# Reading a minibinder's interface with ribonuclease H

The starting design is a helical, 75-residue minibinder that lays its first and third helices against bacterial ribonuclease H.

Target sequence: MKKVIIYTDGACRGNGQENTIGAYGIVLMYGEHKKEIKKAFRDTTNNIMELSAVVEALSLLKEPCSIELYSDSAYVINAINQKWLDNWKKNNWKTASKSPVKNKELWEKLDELLKKHSVKFIKVKGHSDNEYNNRCDKLANEAMDEFNV

Starting binder: SEEEARLALADILEEMLQLVYSKMQDADSPEEVYRYIRIKDELFRIAEEYGLTENLEFYRDLLDKYVAEFEKSQQ

Structure prediction before any mutation:
């Protein structure tokens, strides 16, 4: 199995306003190869960007891989490592009120990708000195800057 | 309706408990963790008052486990 290291970061500007713009940055590394991705979206949230980055990064892999995925998103990391995702699946994708879980379709896509790959989710603490997490943040900001041009 | 409001409260409490868990994980001091423990306790007191404890059982178990491990580490 190929070993891949992935860093993702999502961001959102104007949160809670009509003119929200968000983006994500992704760094994928395999051996000496490195690939960077940035993409911006209108009318989104930070959590959607964080989750979308992970889904996009895993979707780019053409074959089963052994992956270490680094994210500062408690939303994504806890859903996997603290089994929120497994609990949602067990409860037919319902919240405490029995309403549909937010972002269900993205979570379903991630669940399918996790069946293809061996993924270890690793929490990066926000505002850390992590070079690649900081690079993903810069990529996201660049995407948002370019989106308005 | 009152029942619709009660169920909306269940979802609000769920999101707040998720946030509290995340804040405990990212805490920079034991004092900060203890403050979030007190917030967690109050959220479950509200859940009990409105008959929502069963709706939030998963998060109670998750947070109780975290708090037990945290308190053990402080001995």
């Amino acid at each position: 199995m190929k070993k891949v290291i992935i860093y993702t970061d999502g961001a959102c500007r104007g949160n809670g306003q009509e003119n929200t713009i968000g983006a994500y940055g992704i760094v994928l590394m395999y051996g000496e190869h490195k690939k960077e991705i940035k993409k911006a979206f209108r009318d989104t949230t930070n959590n959607i960007m964080e989750l979308s980055a992970v889904v996009e990064a895993l979707s780019l892999l053409k074959e089963p891989c052994s992956i270490e995925l680094y994210s500062d998103s408690a939303y994504v990391i806890n859903a996997i490592n603290q089994k929120w995702l497994d609990n949602w699946k067990k409860n037919n994708w319902k919240t405490a009120s029995k309403s549909p879980v937010k972002n269900k379709e993205l979570w379903e896509k991630l669940d399918e990708l996790l069946k293809k790959h061996s993924v270890k989710f690793i929490k990066v603490k926000g505002h850390s000195d992590n070079e690649y997490n900081n690079r993903c943040d810069k990529l996201a900001n660049e995407a948002m800057d370019e989106f308005n041009v | 309706s009152e029942e619709e409001a009660r169920l909306a409260l269940a979802d609000i409490l769920e999101e707040m408990l998720q946030l509290v868990y995340s804040k405990m994980q990212d805490a920079d001091s034991p004092e900060e963790v203890y403050r979030y423990i007190r917030i967690k306790d109050e959220l479950f007191r509200i859940a009990e008052e409105y008959g929502l404890t069963e709706n939030l059982e998963f998060y109670r178990d998750l947070l109780d486990k975290y708090v037990a491990e945290f308190e053990k580490s402080q001995q």

Along helix 1, the binder's Asp11 meets the target loop Thr95–Ala96–Ser97, while its Tyr21, Ser22 and Gln25 gather around target Asn78. Binder Glu15 and Asp26 form salt bridges with target Lys102 and Lys123, respectively. Binder Gln18 joins Phe58, Tyr59 and Leu62 of helix 3 around target Trp84.

Every structure and effect on binding here is predicted by a model, not measured. Each variant makes substitutions in the template, the best binder so far.

## Around the target's Trp84 and Ser97

Problem: Leu7 rests on target Ser97, Gln25 hydrogen-bonds to target Asn78, and Leu62 touches target Trp84. What follows from Leu7 to Val, Gln25 to Tyr and Leu62 to Trp?

Solution: The variant ranks lower. The model cannot place it reliably, so its contacts are unknown. The larger rings may crowd the interface, but no substitution can be singled out.

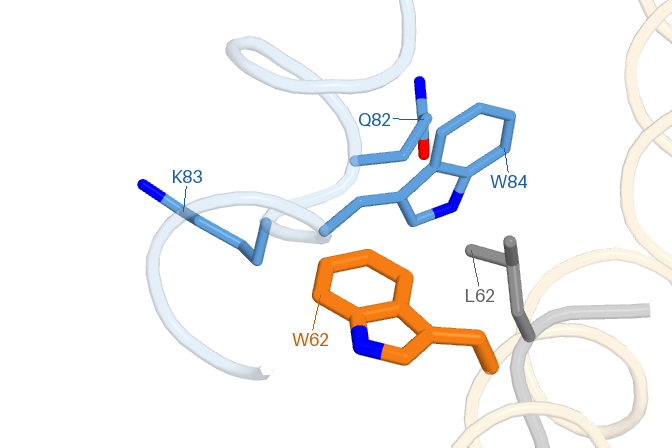
Leu62 to Trp, with the old side chain gray, the new one orange, and target Gln82, Lys83 and Trp84 blue. These views use one predicted model apiece and draw its polar contacts as dashes; the text goes by what most predictions agree on, which may be fewer bonds.

Problem: Asp11 hydrogen-bonds to target Thr95 and Ser97. What if Asp11 to Leu accompanies Leu7 to Val and Leu62 to Tyr?

Solution: Binding is predicted to weaken greatly, and no dependable pose emerges. Leucine's side chain cannot make aspartate's hydrogen bonds, which is one plausible cause.

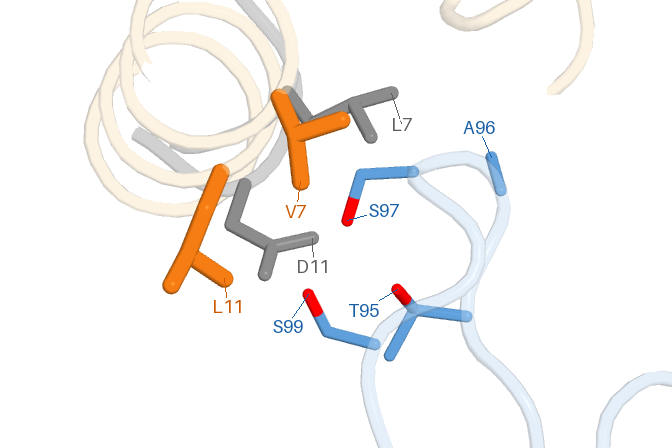
Asp11 to Leu and Leu7 to Val beside target Thr95, Ala96 and Ser97.

Problem: Tyr21 lies against target Asn78 and Gln82, hydrogen-bonding to the latter. How does Tyr21 to Trp fare?

Solution: It is less likely to bind, by the model. Trp21 touches target Gln82 and Trp84, giving up Asn78 and the hydrogen bond. Tyrosine's hydroxyl-tipped ring probably suits these amides better.

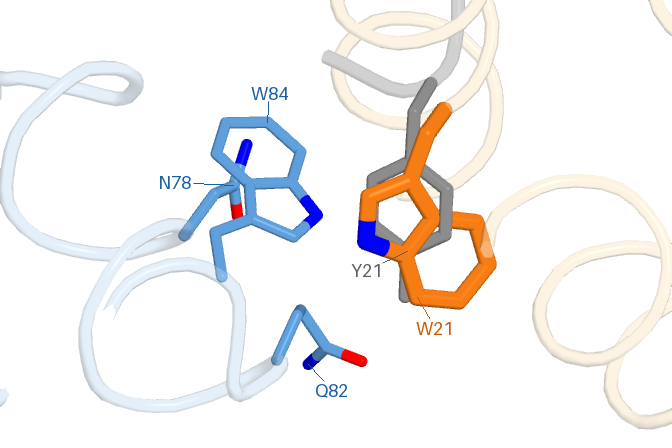
Tyr21 to Trp among target Asn78, Gln82 and Trp84.

Problem: Leu7 touches target Ser97, Gln18 leans on target Trp84, and Asn55 hydrogen-bonds to the backbone of target Ala96. What about Leu7 to His, Gln18 to Tyr and Asn55 to Leu?

Solution: This variant ranks far lower, and its placement is uncertain. Bulk at position 18 or the loss of asparagine's amide could contribute.

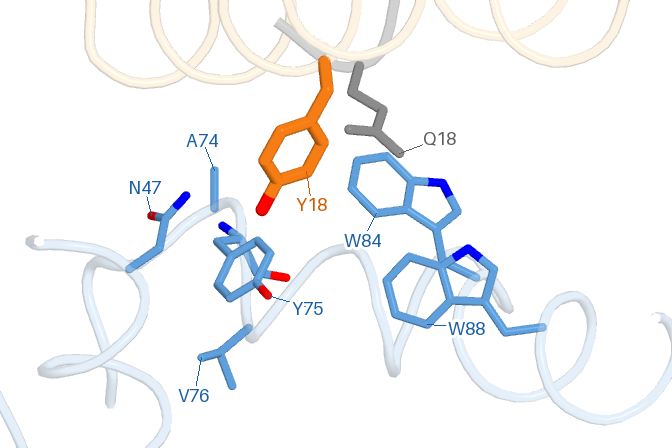
Gln18 to Tyr near target Tyr75, Trp84 and Trp88.

Problem: Phe58 sits against target Trp84 and Asn87. What happens when Phe58 to Tyr is paired with Asp11 to Leu at the target loop?

Solution: The pair is predicted to weaken binding sharply, leaving no trustworthy pose. Both Leu11 variants fall heavily, which casts suspicion on that substitution without isolating it.

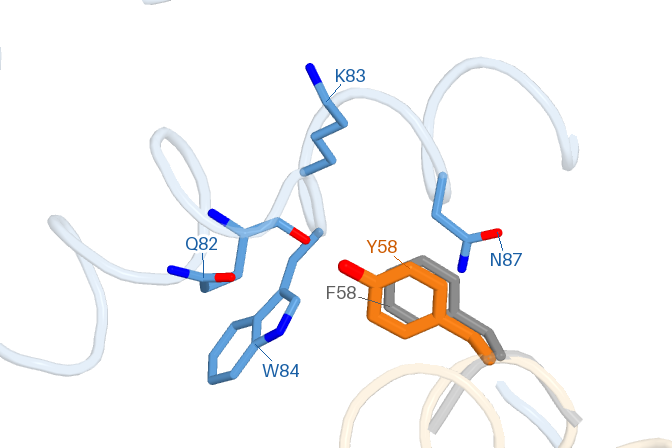
Phe58 to Tyr, overlaid on the template's pose, near target Trp84 and Asn87.

Problem: Gln18 touches the ring of target Trp84. What does the hydrophobic substitution Gln18 to Ile do?

Solution: The variant ranks lower, and the model is unsure how it sits. Isoleucine branches close to the backbone and may fit less readily than a longer, flexible chain.

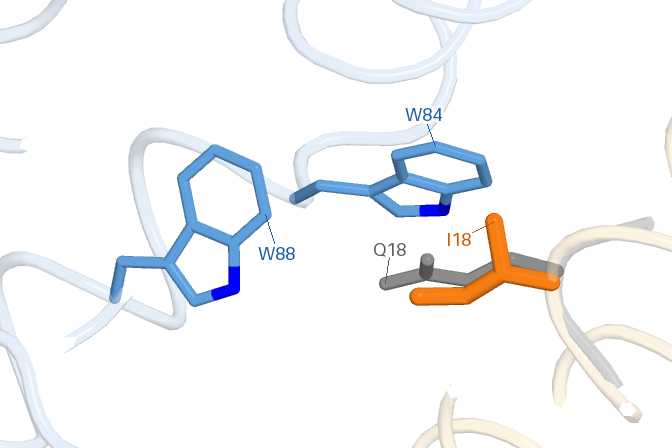
Gln18 to Ile beside target Trp84 and Trp88.

## Helix 3 and the adjoining face of helix 1

Problem: Leu56 only grazes target Ala96, and Glu57 has no lasting contact with the target. Do Leu56 to Val and Glu57 to Arg matter?

Solution: Together they are predicted to strengthen binding, and both enter the template. Neither new residue steadily touches the target, but binder Tyr59 gains a hydrogen bond to target Trp88. Helix 3 may settle differently, though neither substitution can be credited alone.

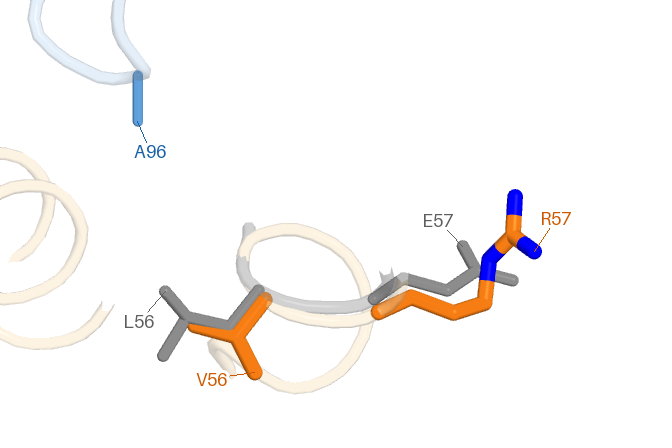
Leu56 to Val and Glu57 to Arg, with target Ala96.

Problem: Asp11 now hydrogen-bonds along target Thr95, Ala96 and Ser97, while Tyr21 and Phe58 keep their original partners. What comes of Asp11 to Ser, Tyr21 to Leu and Phe58 to Gln?

Solution: By the model, this variant is far less likely to bind, and its pose is unresolved. Removing a carboxylate and two aromatic rings probably costs both hydrogen bonding and packing.

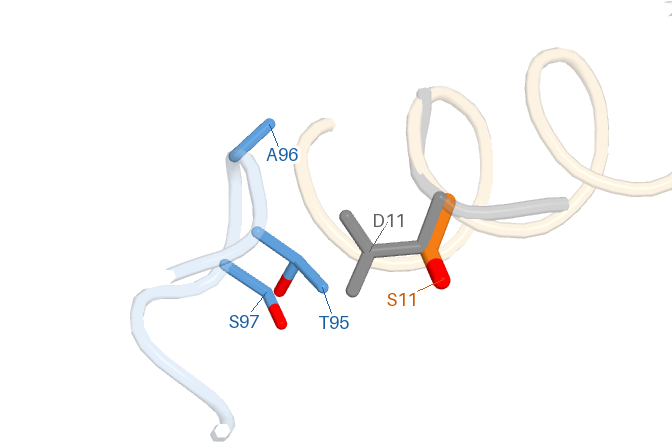
Asp11 to Ser, overlaid on the template's pose, beside target Thr95, Ala96 and Ser97.

Problem: In this template Leu62 rests on target Gln82, while Ser1 and Val20 have no regular target partner. Where do Ser1 to Asn, Val20 to Leu and Leu62 to Gln lead?

Solution: The variant ranks higher and becomes the template. Gln62 still touches target Gln82 and adds hydrogen bonds to its backbone and to target Trp84. An amide can both donate and accept, making this a likely explanation, although Asn1 and Leu20 could help indirectly.

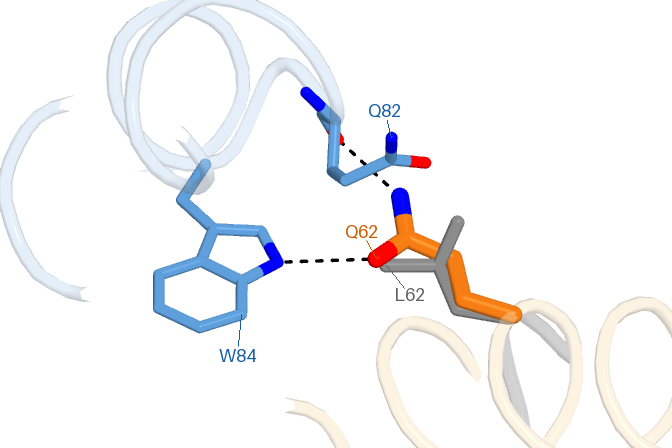
Leu62 to Gln beside target Gln82 and Trp84.

Problem: Gln18 still lies against target Trp84. What does Gln18 to Met do?

Solution: The variant is more likely to bind, by the model, so Met18 is carried forward. Its partner remains target Trp84. Methionine is unbranched like glutamine but less polar, and may mould to the ring better than isoleucine or tyrosine.

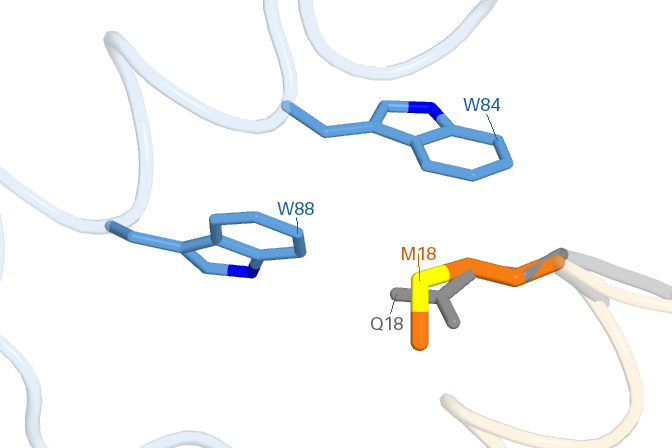
Gln18 to Met beside target Trp84 and Trp88.

## Around the target's Asn78 and Gln82

Problem: Met16 makes no steady contact with the target, Tyr21 meets target Asn78 and Gln82, and Asn55 now just brushes target Ala96. What is the effect of Met16 to Leu, Tyr21 to Trp and Asn55 to Asp?

Solution: The variant ranks far lower. Trp21 again trades target Asn78 for Trp84, and Asp55 settles on target Ala96. Hydrogen bonds from Ser22 to target Asn78 and from Gln62 to target Trp84 disappear. New contacts with target Tyr75 and Lys125 apparently cannot compensate.

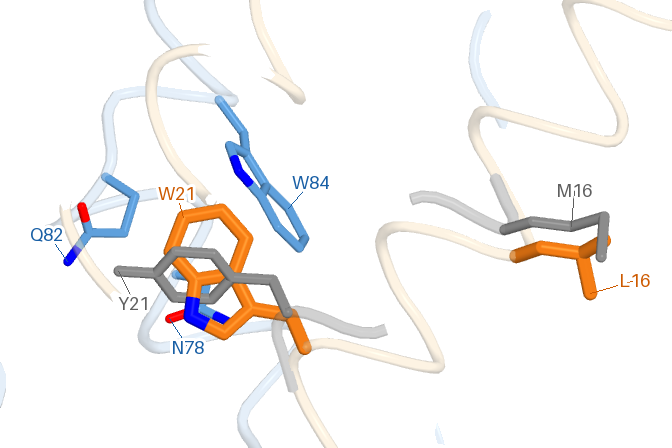
Tyr21 to Trp and Met16 to Leu, with target Asn78, Gln82 and Trp84.

Problem: Ala8 skims target Ser97, and both Tyr21 and Gln25 engage target Asn78. How do Ala8 to Glu, Tyr21 to Trp and Gln25 to Ala fare?

Solution: They are predicted to weaken binding. Glu8 still only skims the target, and binder positions 21, 22 and 25 all lose their interactions with target Asn78. Tyr59 also lets go of target Trp84 and Trp88. These losses probably outweigh gains such as Met18 reaching target Trp88.

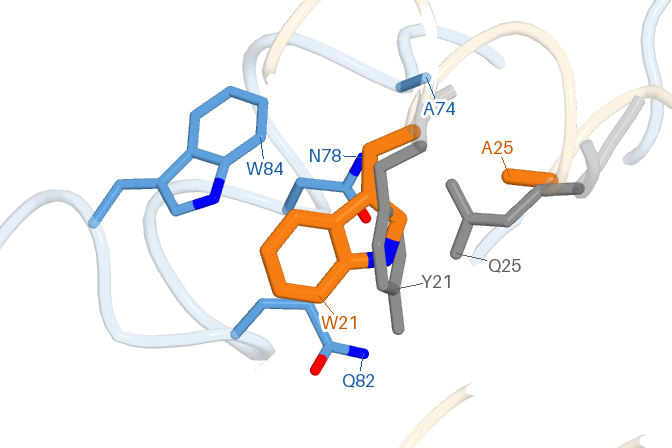
Tyr21 to Trp and Gln25 to Ala near target Ala74, Asn78, Gln82 and Trp84.

Problem: Tyr21 still hydrogen-bonds to target Gln82. What does Tyr21 to Trp do alone, with Met18 and Gln62 now present?

Solution: Binding becomes far less likely, by the model. Trp21 lies on target Gln82 and Trp84, while Tyr59 and Gln62 lose their hydrogen bonds to the target tryptophans, and Asp11 stops packing against target Thr95. The larger ring seems to disturb the fit well beyond its own site.

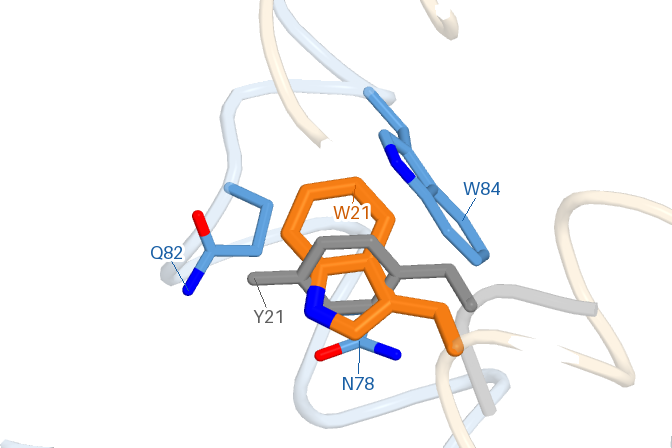
Tyr21 to Trp beside target Asn78, Gln82 and Trp84.

Problem: Tyr34, on helix 2, has no consistent target contact. What if Tyr34 to Arg joins Tyr21 to Trp at target Asn78 and Gln82?

Solution: This variant ranks far lower. Arg34 finds no target partner, and Trp21 sits as before. Ser22 and Gln62 lose their hydrogen bonds to target Asn78 and Trp84, respectively, which added packing by Leu7 and Met18 does not appear to repay.

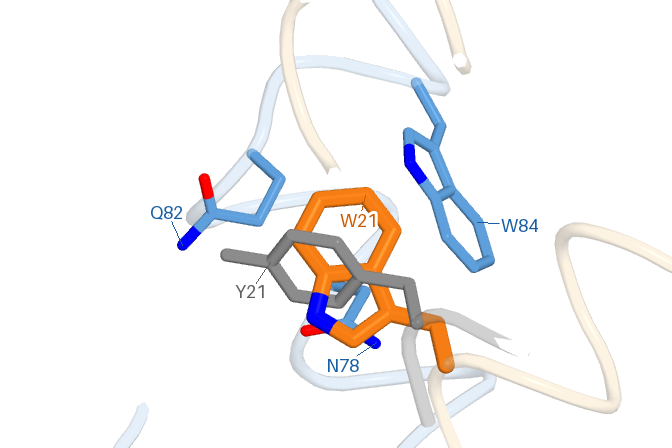
Tyr21 to Trp in the Arg34 variant, with target Asn78, Gln82 and Trp84.

Problem: Gln25 hydrogen-bonds to target Asn78. What follows from Gln25 to Phe?

Solution: Binding is predicted to weaken. Phe25 rests on target Lys123, and Tyr21 gains contact with target Trp84. A phenyl ring cannot replace the amide's hydrogen bond, which seems worth more than the extra packing.

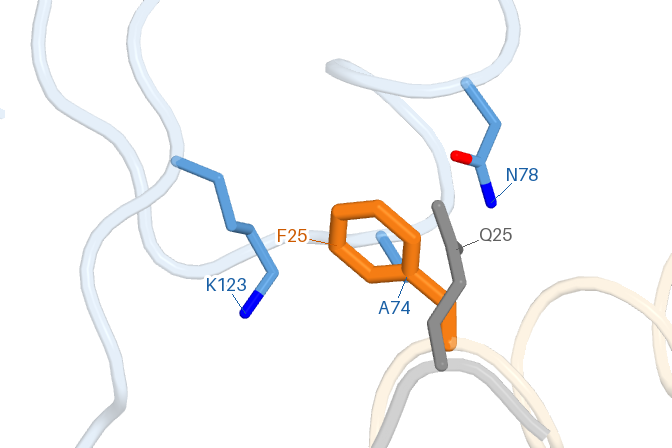
Gln25 to Phe near target Ala74, Asn78 and Lys123.

Problem: Leu19 has no persistent target partner, whereas Tyr21 has target Asn78 and Gln82. What about Leu19 to Glu with Tyr21 to Trp?

Solution: The variant ranks lower. Glu19 stays unengaged, Trp21 again meets target Gln82 and Trp84, and Ser22 loses its bond to target Asn78. Tryptophan is the likely cause. Leu7 gains target Ala96, but the contacts do not clearly explain why the drop is smaller than with Trp21 alone.

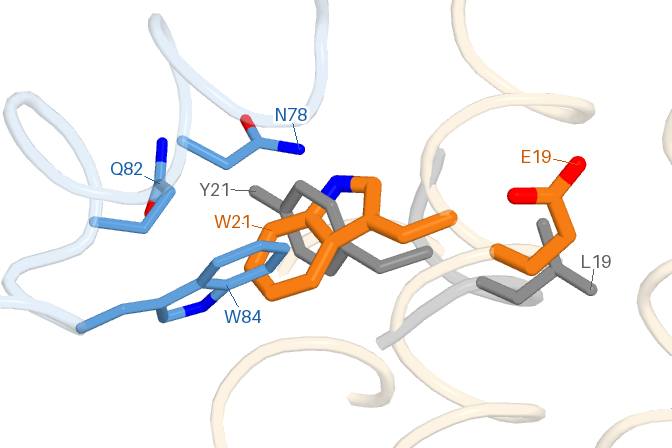
Tyr21 to Trp and Leu19 to Glu, with target Asn78, Gln82 and Trp84.

## The whole interface

The best design carries Ser1 to Asn, Gln18 to Met, Val20 to Leu, Leu56 to Val, Glu57 to Arg and Leu62 to Gln. It ranks far higher than the start, and its interface is confidently predicted.

Final binder: NEEEARLALADILEEMLMLLYSKMQDADSPEEVYRYIRIKDELFRIAEEYGLTENVRFYRDQLDKYVAEFEKSQQ

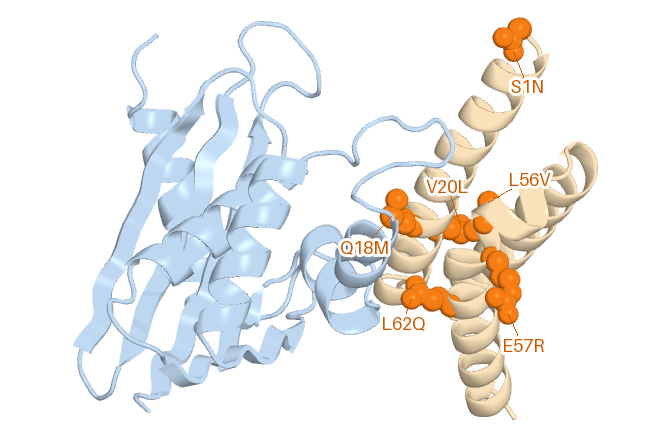
The final complex, with the target pale blue, the binder pale orange and the substituted side chains as orange spheres.

Around target Trp84, the predictions favor flexible, hydrophobic Met18, aromatic Phe58 and Tyr59, and probably a hydrogen-bonding amide at binder position 62. They also favor Val56 with Arg57, just outside the contact surface.

At target Asn78 and Gln82, they favor keeping the polar contacts of binder Tyr21, Ser22 and Gln25. Binder Asp11 appears to suit the target loop, though it is never changed alone. The salt bridges of binder Glu15 and Asp26 persist, with their importance untested.

The binder substitutions to avoid, by the model, are Trp at 21, Ile at 18, Phe at 25 and, less certainly, replacements for Asp11. On this surface, packing gained at the cost of a hydrogen bond tends to be a poor trade.